# Antibody Fv variants against Prosthecochloris acylphosphatase

Target, acylphosphatase from Prosthecochloris: MEKRVRAEVSGRVQGVGFRMFIFQKAIRLGLVGQVGNLDNGNVAIDVQGSEELVTKLLEAAHSGPPAATVSDITVQPLPLDMAVRDFIITA

Starting Fv, numbered sequentially along each chain: VH: QVQLVQSGAEVKKPGASVKVSCKASGYDFIFYYIHWVRQAPGQGLEWMGYIAPNSGNPKYNEKFKGKATMTSDTSASTAYMELSSLRSDDTAVYYCARLDLDSLALVYWGQGTTVTVSS VL: DIVMTQSPSTLSASVGDRVTITCKASQSVSNNLAWYQQKPGKAPKLLISDASSLQSGVPSRFSGSGSGTEFTLTISSLQPDDFATYFCQQNKDYPYTFGQGTKLEIK

Predicted structure:
Amino acid sequence: MEKRVRAEVSGRVQGVGFRMFIFQKAIRLGLVGQVGNLDNGNVAIDVQGSEELVTKLLEAAHSGPPAATVSDITVQPLPLDMAVRDFIITA
Amino acid sequence: QVQLVQSGAEVKKPGASVKVSCKASGYDFIFYYIHWVRQAPGQGLEWMGYIAPNSGNPKYNEKFKGKATMTSDTSASTAYMELSSLRSDDTAVYYCARLDLDSLALVYWGQGTTVTVSS
Amino acid sequence: DIVMTQSPSTLSASVGDRVTITCKASQSVSNNLAWYQQKPGKAPKLLISDASSLQSGVPSRFSGSGSGTEFTLTISSLQPDDFATYFCQQNKDYPYTFGQGTKLEIK
């Protein structure tokens, strides 16, 4: 089942390699969407794919790279967007 | 060490096509997109687009849609850009480049491929 | 598209001078601004990312500042090796766009 979510990750998550970690994990899992920094210091993940693989990405996001400290992740469902064909990393 | 090595210079007549290659080494090719940047003689730099090696999907600067076709061969760790229906104003140096995933700046560049289109 | 405008187009200066190149974006790019140096016949070389972060191996006489729509590259004491063309580039949104370039000529 295809699923799309927006996750907002809080904690010490900017400037610690978190976006790169998510980007490369999404590439390996074959997911599409994007990851970027928010002005409030959090990271936003917009990810789409099979429910199983989206869940795997979100589980990985709770751990993050070694330098990160994740304090919370909030998740909201989004409508599917079948025009999105890549996972991109944004500023 | 990351290295991008491009194919050699090309001289073409108007109406022809050309395919430039960019062979990557020193990193896992599927995890980094290859960007293409053009520089006409005596002019500035223009971002043309990228190829995503994992999916094979390109993203184009609208200015170059229909002119450029970007592809990759993951087994050869090589990206390609083909220019079609060449005109004299396609004369330029074409670079491939790769981002640094922290800064999102173009840190690694190929040496450039000069394409000259003359009648 | 975000338009990047550099000034001046050409700058002549002497060894030892302090030089400043400016770059203006048509809309805010936050700190998502890079500076490149390019010498004739060579690929561009990244100097500064994130508006002010000096790339490893780049001499400390180079510095960048600014945020939003206005940015500067400064060379505190010009050296002969700094004769080159300099470009700014925004990486906030696709398409990535470059300034027109500033050719730095040594008197």

All structures here are computed, and binding effects are predictions from scoring those modelled interfaces, not measurements.

## CDR-H2 and target Asp86

Heavy-chain Asn54His is predicted to bind more tightly than the starting design. Asn54, in CDR-H2, rests against target Ile27. Histidine keeps that contact and adds a hydrogen bond to target Asp86, which also gains heavy-chain Asn57 as a partner. The ring probably suits this spot because it offers both a flat face for packing and nitrogens for hydrogen bonding. This variant becomes the template, the running best on which further edits are made.

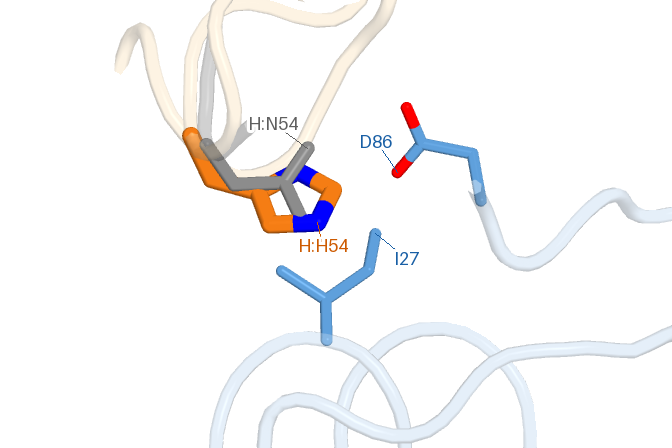
Heavy-chain Asn54His beside target Ile27 and Asp86, with the old side chain in gray, the new one in orange and target residues in blue. The close-ups each come from a single predicted structure, whose polar contacts are dashed; the description keeps to bonds found in a majority of the models.

Heavy-chain His54Ala with light-chain Tyr96Ile scores far below the template, and the complex cannot be modelled reliably. Alanine lacks the ring that meets target Ile27 and Asp86, a plausible cost. Light-chain Tyr96, in CDR-L3, has no consistent target contact but could support neighboring loops, so either edit may be responsible.

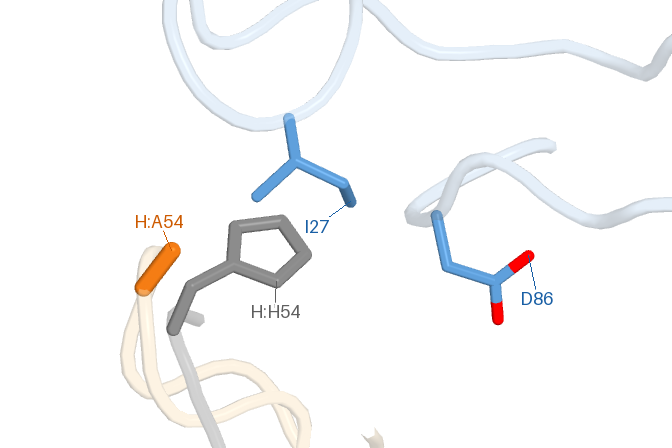
Heavy-chain His54Ala, with target Ile27 and Asp86.

## CDR-H3, CDR-H1 and the target helix

Heavy-chain Tyr32His/Leu101Trp is predicted to bind much more weakly than the template. Leu101, in CDR-H3, sits against Met20, Phe23 and Gln24 of the target helix, while Tyr32, in CDR-H1, only grazes target Met20 and Gln24. The variant has no dependable placement on the target. Tryptophan may be too bulky for the leucine's site, though its effect cannot be separated from that of the histidine.

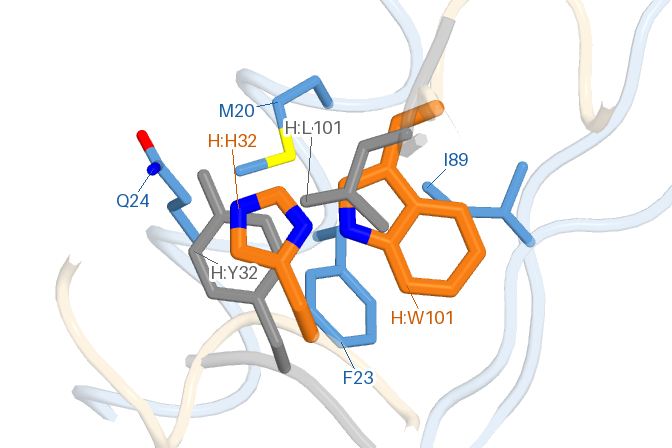
Heavy-chain Tyr32His/Leu101Trp, with target Met20, Phe23, Gln24 and Ile89.

Combining heavy-chain Ala105Gly with light-chain Asn31Lys gives a variant that scores below the template. These positions, in CDR-H3 and CDR-L1 respectively, make no sustained contact with the target before or after, so contacts do not explain the loss. Extra loop flexibility from glycine is one possibility.

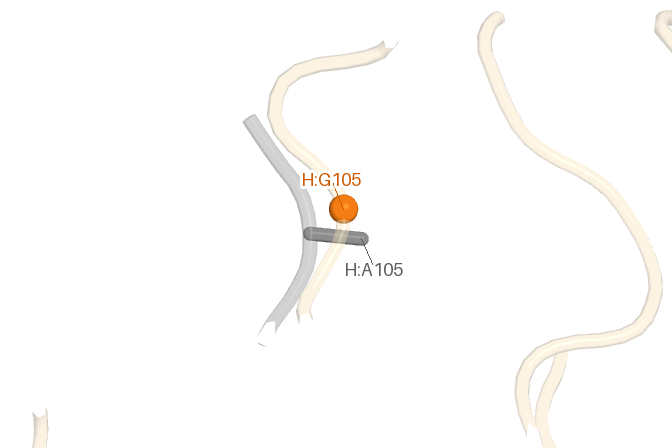
Heavy-chain Ala105Gly, with no target residue near enough to draw.

Heavy-chain Leu101Phe, made alone, scores far below the template. Phenylalanine still meets target Met20 and Phe23 but exchanges Gln24 for Ile89. Elsewhere, heavy-chain His54 reaches target Phe23 and heavy-chain Asp102 bonds to the backbone of target Gly17. Against those gains, heavy-chain Asn57 loses its bond to the backbone of target Arg85, and heavy-chain Leu104 leaves target Thr90. The rearrangement suggests that a flat ring fits less well here than branched leucine, although both are hydrophobic.

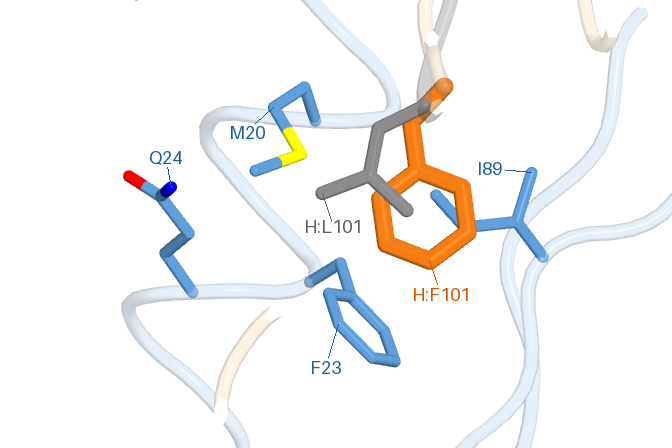
Heavy-chain Leu101Phe among target Met20, Phe23, Gln24 and Ile89.

With heavy-chain Ile30Leu/Tyr33Arg, both in CDR-H1, the Fv is predicted to bind far more weakly. In the template, Ile30 only brushes target Ile27, whereas Tyr33 lies against target Phe23 and hydrogen-bonds to the backbone of target Phe87. No trustworthy complex emerges for the variant. Putting a flexible, charged side chain in place of an aromatic contact is the likelier cause, but it is not tested alone.

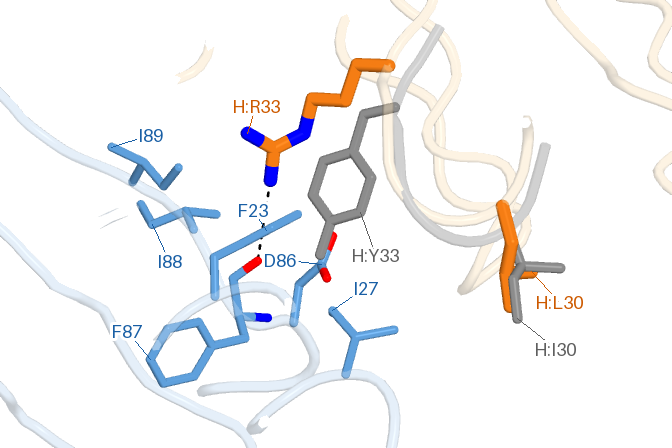
Heavy-chain Ile30Leu/Tyr33Arg, with target Phe23, Ile27 and Asp86 through Ile89.

## The target's C-terminal stretch and the neighboring helix

Heavy-chain Tyr50Ala together with light-chain Asn91Ser scores above the template. Tyr50, in CDR-H2, skims target Ile88, and alanine gives up that contact. Light-chain position 91, in CDR-L3, is only marginally in touch with target Ala91 in either form.

The larger shifts occur nearby. Heavy-chain His54 gains packing against target Phe23 and a hydrogen bond to the backbone of target Phe87, while heavy-chain Tyr33 loses its bond to that backbone and settles against target Ile89. Heavy-chain Leu104 parts from target Ile89, and heavy-chain Asn57 from the backbone of target Arg85. The smaller side chains may let the loops seat differently. Both edits enter the template.

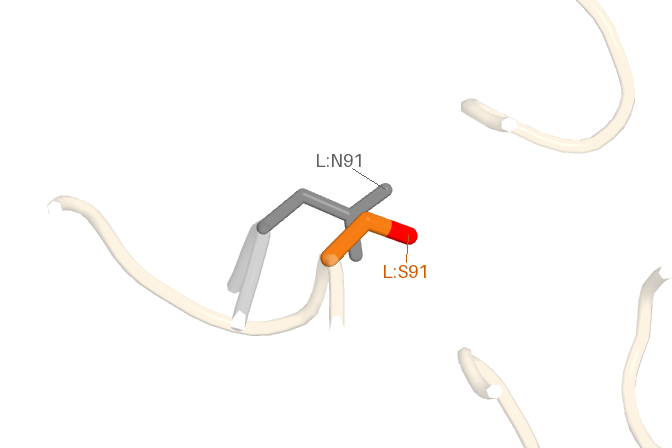
Light-chain Asn91Ser, with no target residue within drawing range.

Heavy-chain Phe31Ser/Leu101Trp scores far below this new template and yields no convincing binding geometry. Phe31, in CDR-H1, normally covers target Gln24, Ile27 and Arg28, a surface that serine is too small to span. Leu101 now fits against target Met20, Phe23, Gln24 and Ile89, where tryptophan may again be too large. Either edit could undermine the hold on the helix.

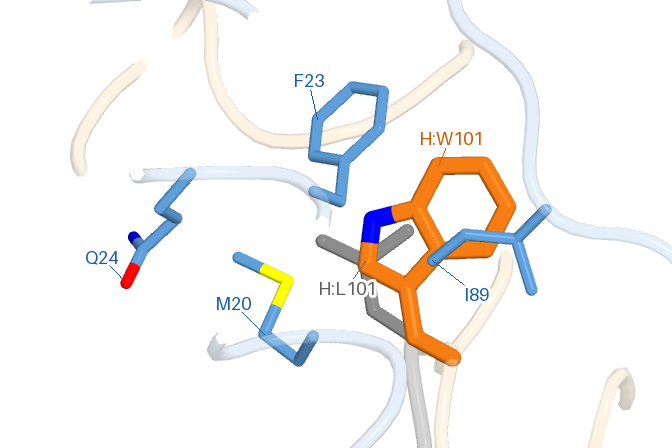
Heavy-chain Leu101Trp, with target Met20, Phe23, Gln24 and Ile89.

The heavy-chain Tyr32Arg/Asp102Pro variant is predicted to bind much more weakly, and its position on the target is uncertain. In the template, Tyr32 leans on target Met20, while Asp102 hydrogen-bonds to the backbone of target Gly17 and uses its own backbone to bond with target Arg19. Proline has neither a carboxylate nor a backbone NH and restricts loop shape, so it could disrupt this arrangement. Arginine may also be a poor partner for the methionine.

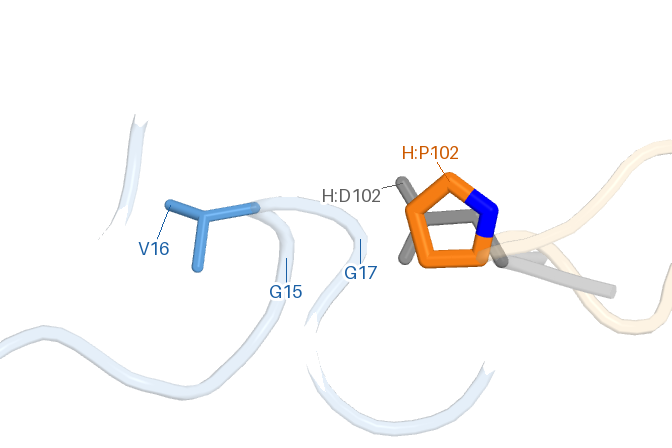
Heavy-chain Asp102Pro laid onto the earlier design's pose, with target Gly15, Val16 and Gly17.

Light-chain Ser91Asn, which restores the starting residue, scores below the template. Both side chains make only glancing contact with target Ala91. Heavy-chain Leu104 picks up target Ile89 and Thr90, while heavy-chain Ser55 stops packing against target Asp86. Serine is therefore favored in this background and stays in the template, though these mixed changes offer no clear reason.

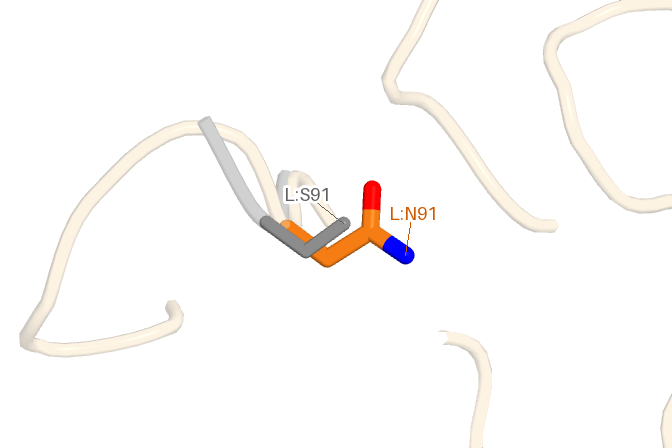
Light-chain Ser91Asn, with no target residue close enough to show.

Heavy-chain Asp28Thr/Phe31Met is predicted to bind far more weakly than the template, with no well-defined complex. Asp28 has no regular partner on the target, which points suspicion at position 31. Flexible methionine may cover target Gln24, Ile27 and Arg28 less well than a broad, rigid ring, although an indirect effect of Asp28Thr remains possible.

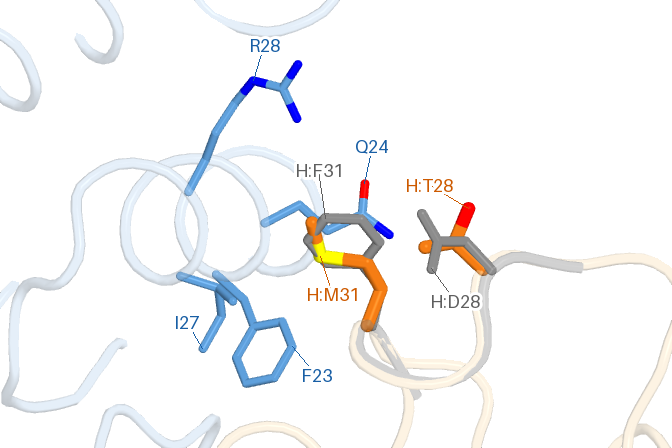
Heavy-chain Asp28Thr/Phe31Met, with target Phe23, Gln24, Ile27 and Arg28.

The heavy-chain pair Tyr33Phe/Leu101Met also scores far below the template. Without its hydroxyl, residue 33 keeps target Phe23 but moves from Ile89 to Ile88. Methionine at 101 retains target Met20, Phe23 and Ile89 and loses Gln24, as phenylalanine did at that position. The shared loss hints that leucine's shape matters, but the penalty cannot be divided between these chemically mild edits.

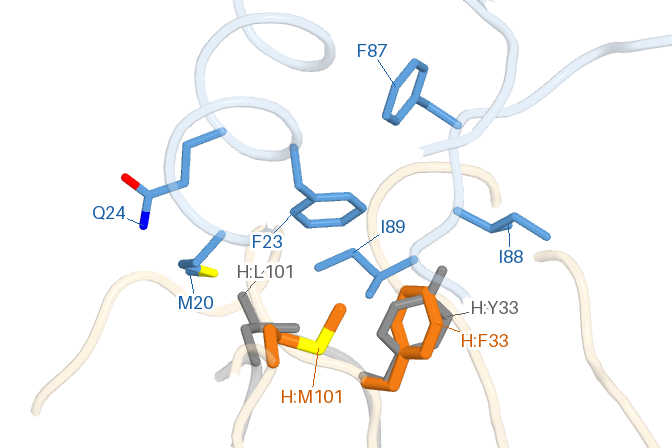
Heavy-chain Tyr33Phe/Leu101Met, with target Met20, Phe23, Gln24 and Phe87 through Ile89.

On its own, heavy-chain Leu104Glu is predicted to bind much more weakly. This CDR-H3 leucine lies against target Ala91 in the template, and the glutamate variant cannot be placed with confidence. A charged group is costly to strip of water, and the largely nonpolar side chains at this end of the target probably offer little in return.

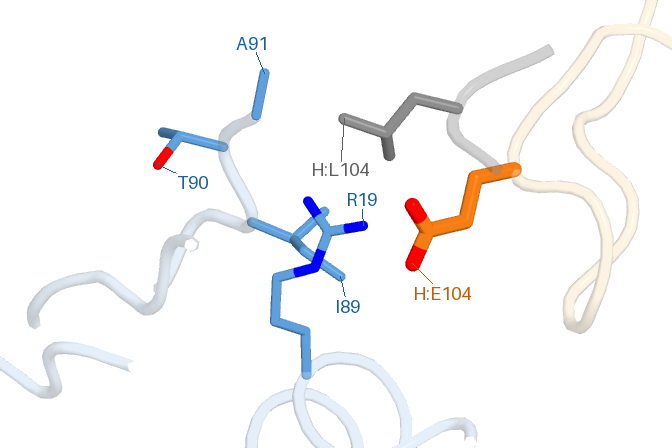
Heavy-chain Leu104Glu laid onto the earlier design's pose, with target Arg19, Ile89, Thr90 and Ala91.

Heavy-chain Tyr32Met/Leu104Tyr scores far below the template, again without a reliable model of the complex. The edits remove the ring that meets target Met20 and put a larger, more polar residue where leucine meets target Ala91. Crowding at position 104 is plausible, but so is poorer packing at position 32.

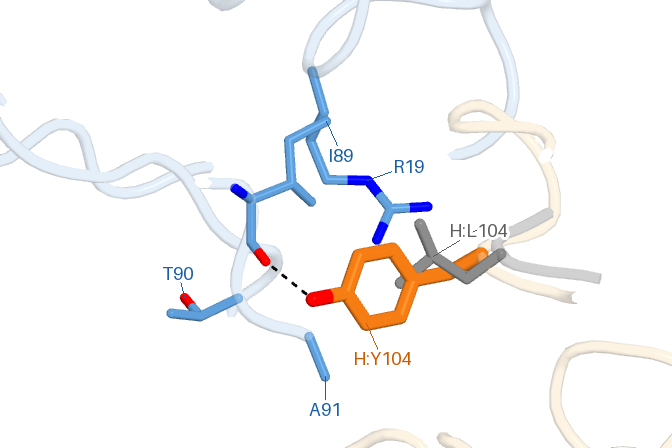
Heavy-chain Leu104Tyr, with target Arg19, Ile89, Thr90 and Ala91.

## CDR-H2 and the CDR3 loops along target Asp86 to Ala91

The Fv carrying heavy-chain His54Val/Ser55Lys is predicted to bind far more weakly, and its binding mode is unresolved. In the template, His54 packs against target Phe23 and Ile27 and bonds to target Asp86 and the Phe87 backbone. Ser55 both touches and hydrogen-bonds to the same aspartate. Valine's side chain cannot form such bonds, and lysine, despite its complementary charge, may be too long to stand in for serine.

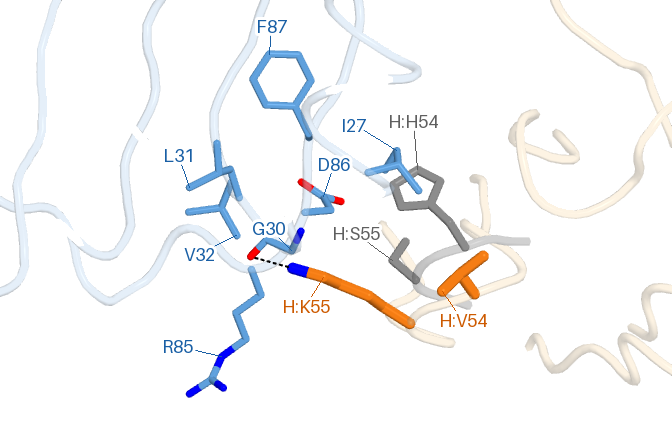
Heavy-chain His54Val/Ser55Lys, with target residues including Ile27, Arg85, Asp86 and Phe87.

Light-chain Ser91Trp scores far below the template. Serine hardly reaches target Ala91, so there is little direct contact to lose, and the variant gives no dependable structure to inspect. This position typically lies near the junction of the two variable domains, where a large indole could displace CDR-H3.

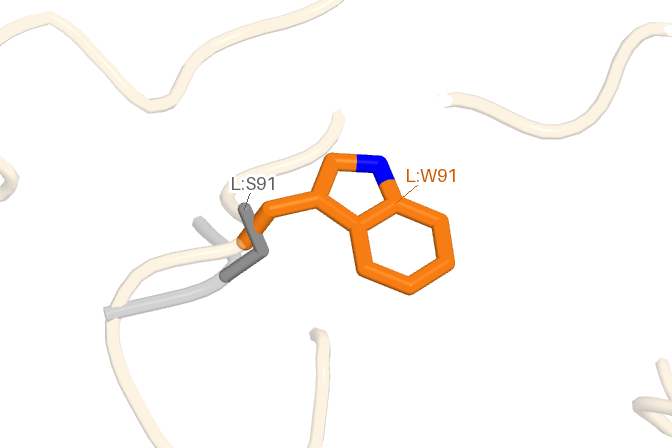
Light-chain Ser91Trp, with no target residue near enough to appear.

Heavy-chain Leu99Met with light-chain Ser91Asn is predicted to bind more tightly than the template. Leu99, in CDR-H3, has no persistent target contact, whereas methionine just reaches target Ile89. Light-chain residue 91 still only grazes target Ala91, and heavy-chain Leu104 regains target Ile89 and Thr90.

Ser91Asn alone restores the same Leu104 contacts yet scores below the template, so the gain appears to come from Leu99Met, at least alongside light-chain Asn91. Its faint target contact explains little, though an unbranched side chain might help the loop settle. Both edits are carried forward.

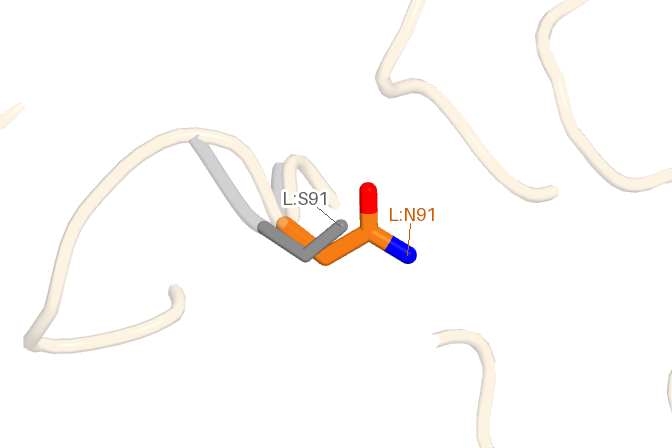
Light-chain Ser91Asn, with no target residue in drawing range.

Heavy-chain His54Glu scores far below the updated template. Glutamate keeps the contact with target Ile27 but loses Phe23 and the hydrogen bonds to Asp86 and the Phe87 backbone. Heavy-chain Ser55 also loses its bond to target Asp86, and heavy-chain Tyr33 comes away from target Ile89. Repulsion between the new carboxylate and the target aspartate probably compounds the loss of the ring.

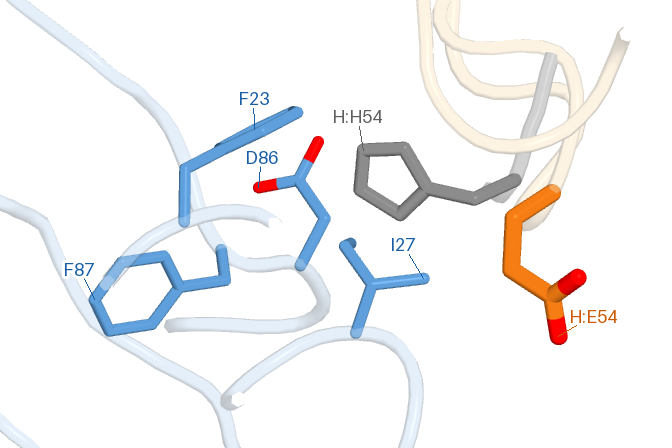
Heavy-chain His54Glu, with target Phe23, Ile27, Asp86 and Phe87.

## The whole interface

The best design carries heavy-chain Tyr50Ala/Asn54His/Leu99Met, with the light chain back at its starting sequence. It is predicted to bind much more tightly than the starting Fv, and its interface is modelled with confidence.

Its sequence: VH: QVQLVQSGAEVKKPGASVKVSCKASGYDFIFYYIHWVRQAPGQGLEWMGAIAPHSGNPKYNEKFKGKATMTSDTSASTAYMELSSLRSDDTAVYYCARMDLDSLALVYWGQGTTVTVSS VL: DIVMTQSPSTLSASVGDRVTITCKASQSVSNNLAWYQQKPGKAPKLLISDASSLQSGVPSRFSGSGSGTEFTLTISSLQPDDFATYFCQQNKDYPYTFGQGTKLEIK

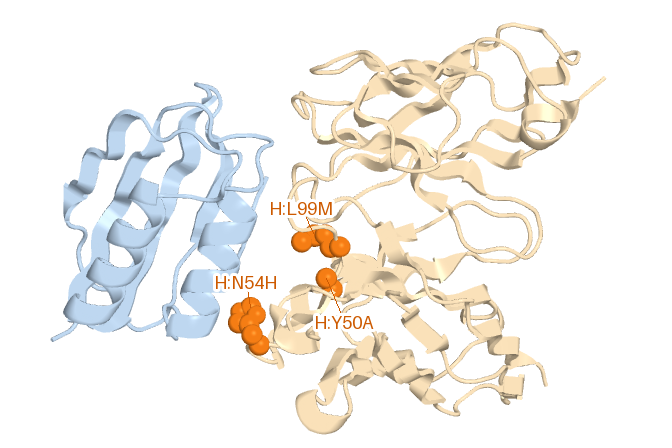
The whole final complex, with the target in pale blue, the binder in pale orange and side chains that differ from the start as orange spheres.

The predictions favor a binder whose heavy chain holds both the target helix and the C-terminal stretch. On the helix, they favor closely fitted hydrophobic side chains: heavy-chain Phe31 across target Gln24, Ile27 and Arg28, heavy-chain Tyr33 between target Phe23 and Ile89, and heavy-chain Leu101 against target Met20, Phe23, Gln24 and Ile89. Heavy-chain Leu104 extends this packing over target Ile89, Thr90 and Ala91. Single edits support the leucines, while the case for the aromatic residues rests on contacts and paired edits.

Around target Asp86, the preference is for compact hydrogen-bond donors, namely heavy-chain His54, Ser55 and Asn57, with the histidine also bridging to the helix. Heavy-chain Asp102 supplies another polar attachment at target Gly17 and Arg19. At the margins, the predictions favor methionine at heavy-chain 99 and a small polar residue at light-chain 91. Alanine at heavy-chain 50 is accommodated, though its own benefit is not established.

The predictions argue against negative charge at heavy-chain 54 or 104, aromatic rings at heavy-chain 101 and bulk at light-chain 91. Less directly, they also discourage giving up the rings at heavy-chain 31 to 33 or placing proline at heavy-chain 102.